The target is a PilT protein domain protein from Nonlabens.

Target sequence: MKLFIDANILIDILTERKPFYNSATAFVTFCLENNYEMVTNTLCISNTYYLGQQIIRNQNITKKKIESINSFCKVEDMTQNQLDTSFQSGFVDFEDALHNACAIENQCTHIITRDKKGFKKSYLKVLTPTLFLTQYDS

Starting binder: GMTEEEKVRKATKEMIEALKEIIEELKKTGDKEKAYEKFRKALRKIPRNQAGEVFKNSELRELFIEFMKLLR

Predicted starting complex, target first:
Amino acid sequence: MKLFIDANILIDILTERKPFYNSATAFVTFCLENNYEMVTNTLCISNTYYLGQQIIRNQNITKKKIESINSFCKVEDMTQNQLDTSFQSGFVDFEDALHNACAIENQCTHIITRDKKGFKKSYLKVLTPTLFLTQYDS
Amino acid sequence: GMTEEEKVRKATKEMIEALKEIIEELKKTGDKEKAYEKFRKALRKIPRNQAGEVFKNSELRELFIEFMKLLR
């Protein structure tokens, strides 16, 4: 099982934002237990760093937290093919179109996000961490 | 009984000890598959709702990062 992790989940983890931190980390540990692959892209990492730095205001701590994210989440490239796919996608939000295109190109089965509405047009399974755990963690 | 904080401290200590052992054995044997299976078993001992607080511990995060790098 291969899961695309949206920036808002990574931001929840990096900033330790309650109440979302606990469900996001529970989701990550569940994936590790079951050897499910977690992927994101360089755009999500950039957004996570930028927003995280605004809250943490300590470069060394922020970079260390990004290193931790990268240890469990593979960071995939943004490609011209993904851009072309995104222009034809019919998505309202262009960034979400890019994330969806990246997930498809990398053969993900799911998109994990707190913003399910932004991915309404995706044909992948779009779940929050909590909904994923409800469906897959017995 | 134990408080939630005491449970998190105990789980954190046990996970640190387990991960140190797993890393040491992995460095000696090179057996990534066995090391990952031991890691999965140790991780299962942590209740889902405590995982976030356990992994806030900086020593455990350093060990986790080291372990994941050794698996690559």

All structures and binding outcomes here are computed predictions, not measurements.

The Y36W/L43Q/R44Q/I65Q mutant, modelled with the target, is seemingly a far weaker binder than the starting template. It cannot be placed reliably. In the template, binder Tyr36 hydrogen-bonds to the backbone of target Leu32, while binder Leu43, Arg44 and Ile65 lie against the target's helices. Losing the tyrosine hydroxyl and making two greasy contacts polar could both contribute.

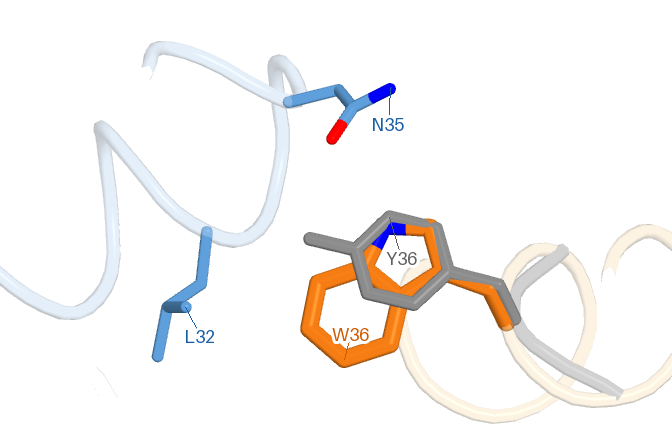
Y36W overlaid on the template's pose near target Leu32 and Asn35, with the old side chain gray, the new one orange and target residues blue. Throughout, dashed lines are the polar contacts of just the one model drawn; the text goes by what most predictions agree on, which may be fewer bonds.

For binding to the target, R40M/R44N/K56L is predicted to be very harmful. No dependable pose emerges. The changes strip both binder arginines from target Glu33 and remove the salt bridge from binder Lys56 to target Glu16, so these acids may be left without suitable partners.

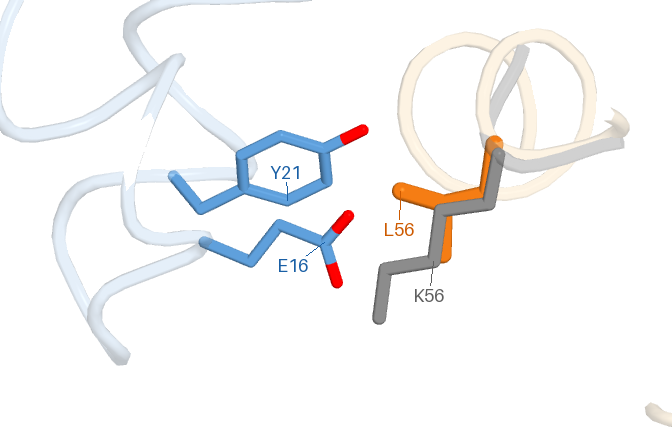
K56L overlaid on the template's pose near target Glu16 and Tyr21.

The model suggests that R48V/K56N/K69E leaves affinity much lower than before. The binding mode becomes uncertain. All three original side chains form salt bridges: binder Arg48 with target Glu33 and Asp137, binder Lys56 with target Glu16, and binder Lys69 with target Glu67. That last attraction could now become repulsion.

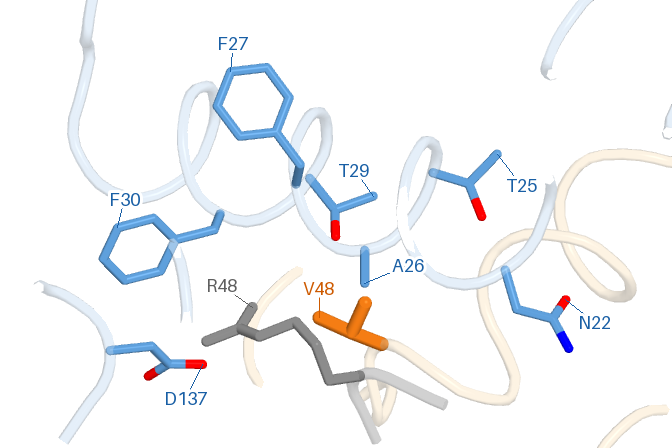
R48V overlaid on the template's pose near target Ala26, Phe30 and Asp137.

The F39I/R40V/F64Y mutant appears, in modelling, to bind far more weakly. Its placement is unresolved. Binder Phe39 only grazes target Leu32, but binder Arg40 hydrogen-bonds to the backbone of target Glu33, which a valine side chain cannot do. F64Y also brings a hydroxyl to the nonpolar patch at target Leu32 and Phe72.

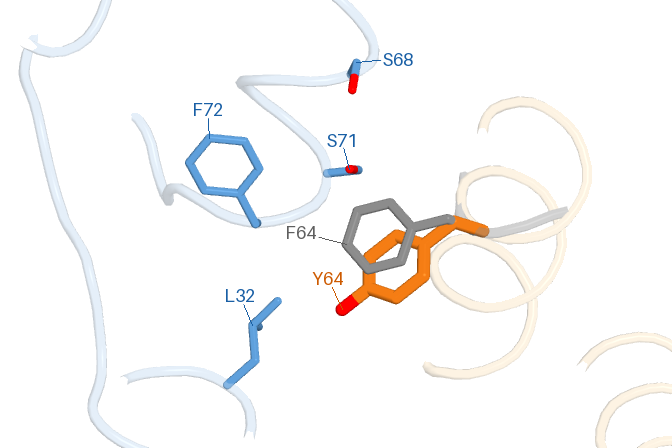
F64Y overlaid on the template's pose near target Leu32 and Phe72.

R40L/R48F/E53Q/K69Y is expected to do serious harm to binding. The complex is again poorly defined. Binder Glu53 has little contact to lose, so the likelier cost is trading three positive side chains for uncharged ones opposite target Glu33, Asp137 and Glu67.

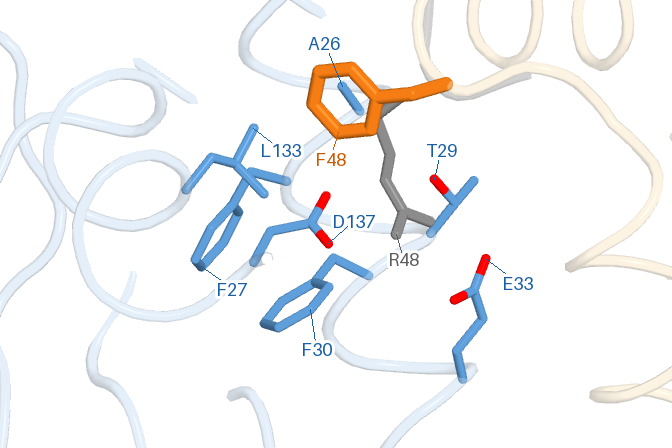
R48F overlaid on the template's pose near target Phe30, Glu33 and Asp137.

The model suggests that A51M/K56Q/R61M raises affinity, and this mutant becomes the template. Binder Met51 keeps alanine's contact with target Thr29 and reaches Thr25 too. Binder Gln56 replaces the salt bridge to target Glu16 with a hydrogen bond, and binder Met61 settles against target Ser68, which arginine only brushed. Fuller nonpolar contact plausibly helps, though no single change can take the credit.

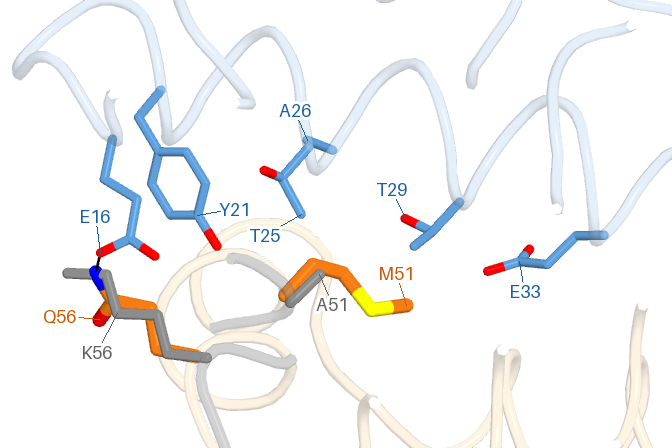
K56Q and A51M with target Glu16, Tyr21, Thr25 and Thr29.

Modelled with the target, the Q56M/E62Y/M68A/R72I mutant looks like a much weaker binder. It finds no trustworthy pose. The changes remove binder Gln56's hydrogen bond to target Glu16, binder Glu62's salt bridge to target Lys64 and binder Arg72's bond to the backbone of target Asn70. Alanine is also probably too short to replace binder Met68 against target Ser71.

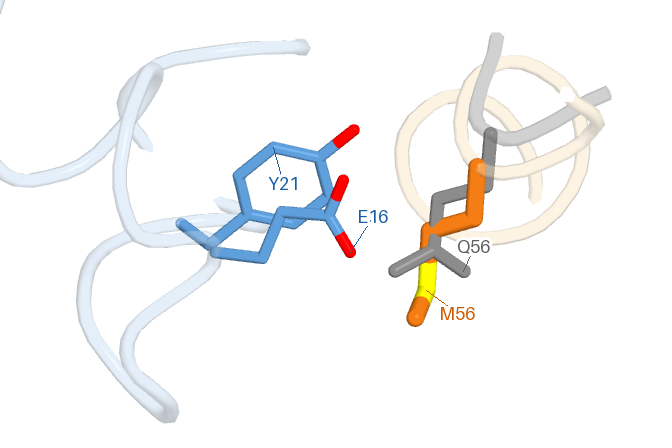
Q56M near target Glu16 and Tyr21.

For binding, L43I/Q50F/E53L/F55M is predicted to be beneficial, and all four changes enter the template. Binder Phe50 meets target Leu32, where glutamine made no lasting contact. Binder Met55 lies against target Ile13 and Lys65, whereas phenylalanine touched target Thr29. Binder Ile43 stays on target Glu33, and binder Leu53 remains off the interface.

Nearby, binder Asn49 gains a hydrogen bond to target Thr25 and binder Met51 reaches target Val28, while binder Arg48 leaves target Ala26 and Phe30. The gain may come from this reseating of the binder's third helix and the loop before it.

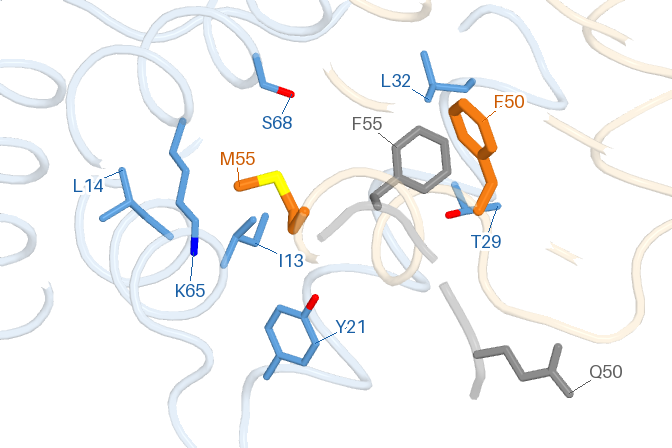
F55M and Q50F, with the old binder overlaid on the new pose, near target Ile13, Thr29, Leu32 and Lys65.

The model puts affinity far lower with I43R/F64L/I65Y. Binder Arg43 gains a salt bridge to target Glu33, but the pose shifts. Binder Leu64 scarcely reaches target Leu32 and loses phenylalanine's contact with target Phe72. Binder Tyr65 sits on target Asn70 and Ser71 instead of Glu67 and Ser68, and binder Tyr36 loses its backbone hydrogen bond. The new charge pair apparently cannot offset the disturbed fit.

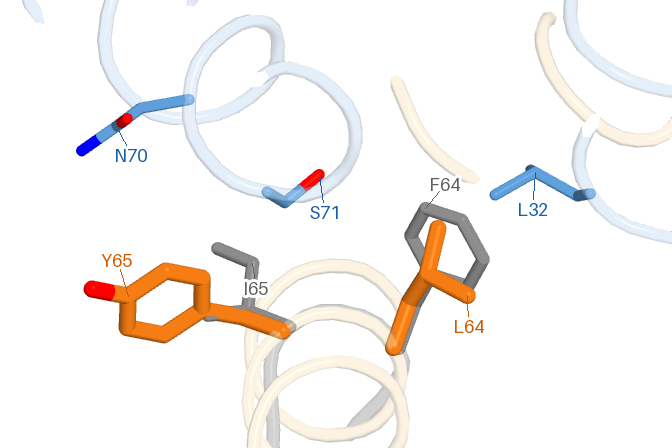
I65Y and F64L, with the old binder overlaid on the new pose, near target Leu32, Asn70 and Ser71.

The I43L/F50Q/M55F/M61R mutant, which restores four starting residues, is seemingly a far weaker binder in the model. Binder Leu43 stays on target Glu33, but binder Gln50 lets go of target Leu32 and binder Phe55 returns to target Thr29. Binder Asn49 and Met51 both lose target Thr25. Binder Arg61 pairs with target Glu16, yet brings positive charge close to target Lys65, where methionine had fitted.

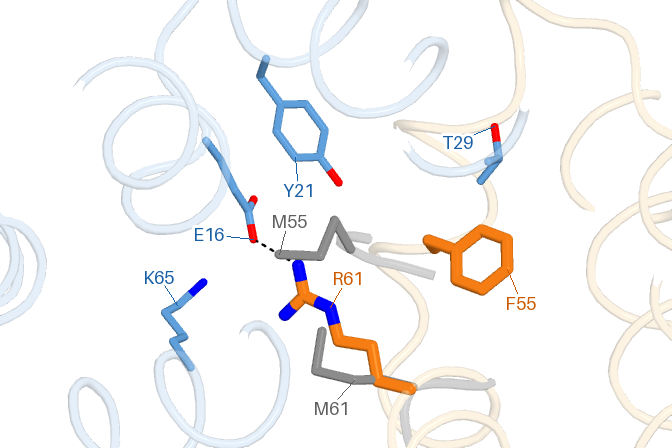
M55F and M61R with target Glu16, Tyr21, Thr29 and Lys65.

For binding, V8I/I43L/M55F is predicted to be inconsequential, so the template stays. Binder position 8 is away from the target, and binder Leu43 touches target Leu32 as well as Glu33. Binder Phe55 now nestles among target Ile13, Leu14, Tyr21, Lys65, Ser68, Ile69 and Phe72, although binder Phe50 loses target Leu32. Since I43L and M55F are tolerated here, the previous loss more likely involves F50Q, M61R or both.

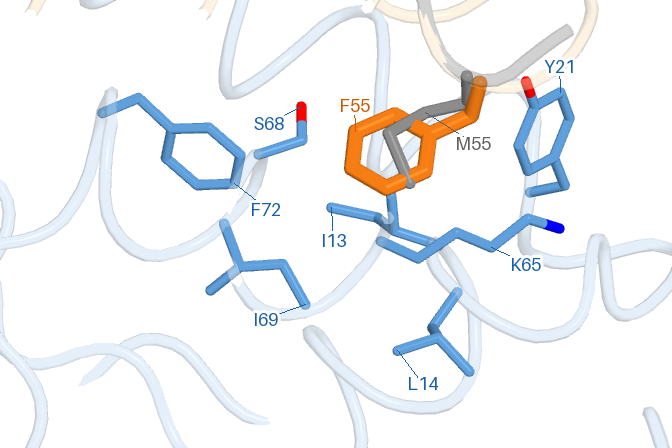
M55F among target Ile13, Leu14, Tyr21, Ile69 and Phe72.

The model suggests that F39I/N49K/F50A/M61L sharply lowers affinity. No reliable complex results. The binder gives up both phenylalanines touching target Leu32 and alters Met61 beside target Lys64, Lys65 and Ser68. Lysine is also unlikely to reproduce binder Asn49's hydrogen bonds to target Thr25, Thr29 and the Asn22 backbone.

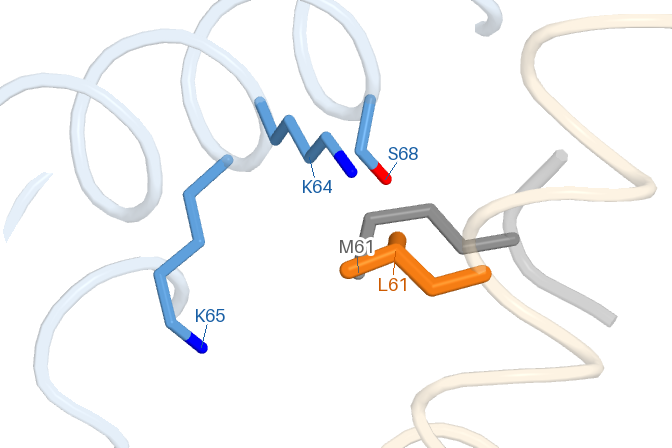
M61L near target Lys64, Lys65 and Ser68.

The R40K/F50H/E62D/M68Y mutant is modelled as a much weaker binder. Its pose is uncertain, so the cause is unclear. R40K keeps the charge by target Glu33, and binder Glu62 has no steady contact in this template. A more polar ring at target Leu32 or a bulkier one at target Ser71 may be the larger problem.

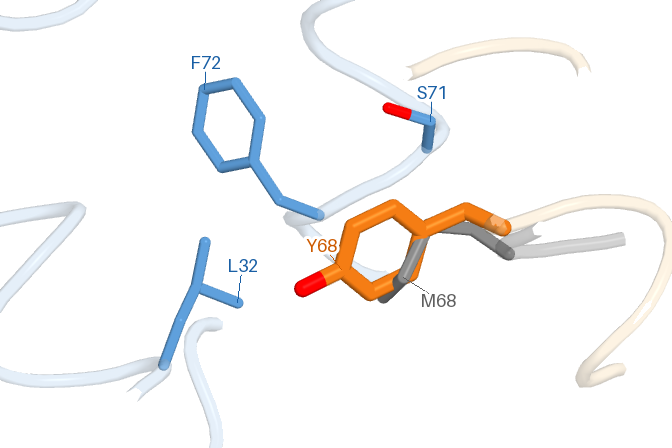
M68Y near target Leu32, Ser71 and Phe72.

F50Y/Q56M/F64I/I65M is predicted to be very damaging to binding. The model cannot settle on a placement. Binder Gln56 now only skims target Glu16 and Tyr21. The other changes reshape the contacts of binder Phe50 and Phe64 with target Leu32 and of binder Ile65 with target Glu67 and Ser68, hinting that hydrophobicity alone is insufficient.

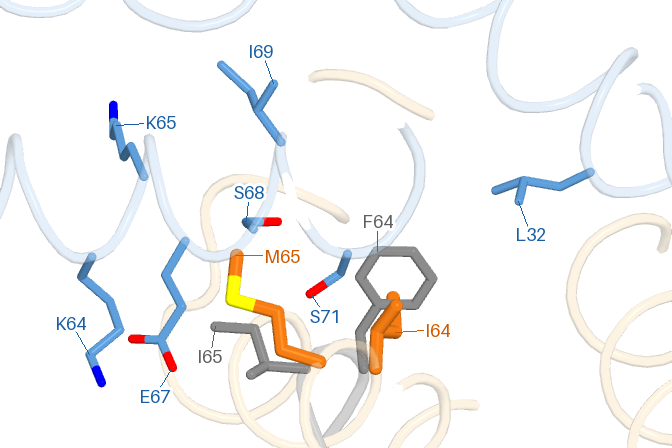
I65M and F64I overlaid on the template's pose near target Leu32, Glu67 and Ser68.

According to the model, I43A/R44K/F50I leaves affinity far below the template's. Binder Ala43 and Lys44 retain only faint contact with target Glu33, and binder Ile50 does not hold target Leu32. Binder Asn49 and Met51 again lose target Thr25, suggesting that smaller side chains undo the earlier reseating.

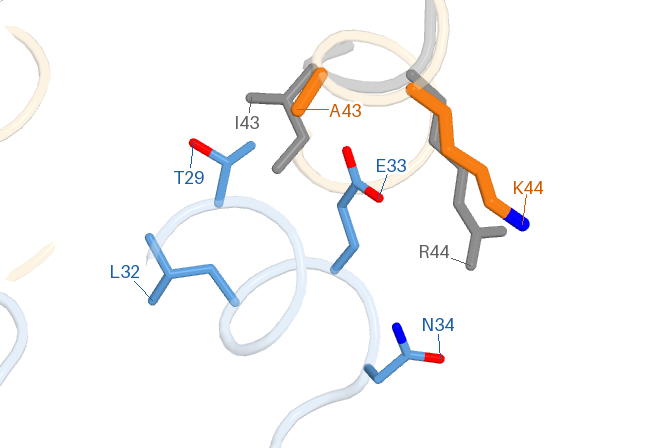
I43A and R44K with target Thr29, Leu32 and Glu33.

In the modelled complex, the F50L/Q56K/E62D mutant seems a far weaker binder. Binder Lys56 and Asp62 form salt bridges with target Glu16 and Lys64, respectively. However, binder Leu50 misses target Leu32, and the same contacts with target Thr25 disappear. This recurring loss suggests that binder Phe50 supports the neighboring loop, although it is never changed alone.

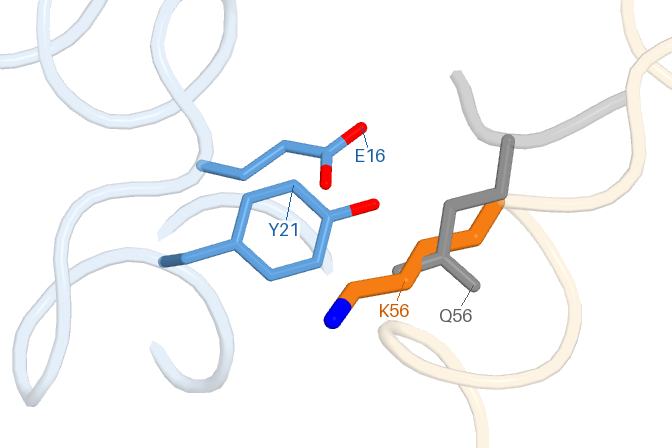
Q56K with target Glu16 and Tyr21.

For binding, Y36I/R40S/F50G/E62S is predicted to be severely harmful. No credible pose remains. Binder Glu62 contributes no steady contact, but the other changes remove binder Tyr36's hydrogen bond and much of the bulk covering target Leu32 and Glu33. Glycine may also loosen the third helix.

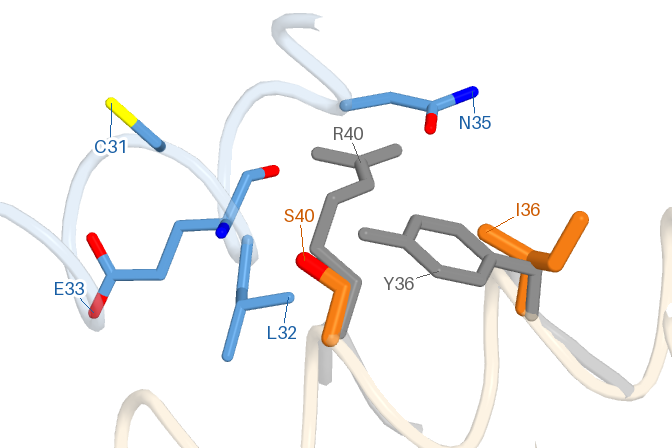
Y36I and R40S overlaid on the template's pose near target Leu32, Glu33 and Asn35.

The best design is the template carrying L43I, Q50F, A51M, E53L, F55M, K56Q and R61M. It is predicted to bind far better than the start, with a confidently modelled interface.

Final binder: GMTEEEKVRKATKEMIEALKEIIEELKKTGDKEKAYEKFRKAIRKIPRNFMGLVMQNSELMELFIEFMKLLR

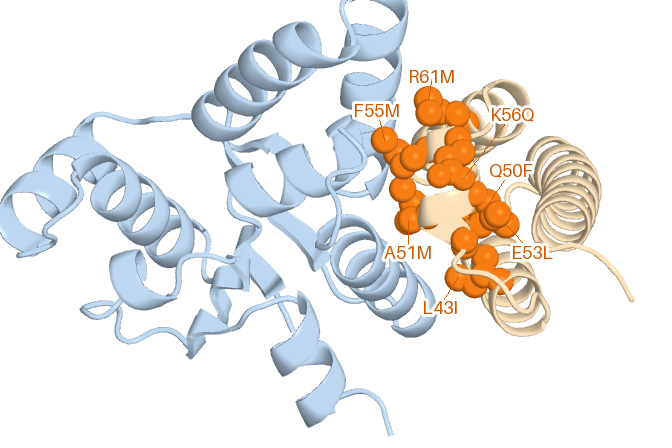
The final complex, with the target pale blue, the binder pale orange and side chains that differ from the start as orange spheres.

The predictions favor aromatic cover for target Leu32 from binder Phe39, Phe50 and Phe64, the last also reaching target Phe72, with binder Tyr36 bonding to the Leu32 backbone. They favor a small hydrogen-bonding residue, binder Asn49, at target Thr25 and Thr29, and a long nonpolar one, binder Met51, alongside. Binder position 55 accepts methionine or phenylalanine toward target Ile13, and position 43 accepts isoleucine or leucine. Along the target helix from Lys64 to Phe72, the preferred set is binder Met61, Ile65 and Met68, with binder Lys69 facing target Glu67 and binder Arg72 bonding to the target Asn70 backbone. Binder Arg40 and Arg44 are worth keeping at target Glu33.

The predictions argue against replacing binder Phe50 or Phe64, placing positive charge beside target Lys65, and giving up close fit for extra salt bridges. Because every mutant combines several changes, each of these preferences is an inference.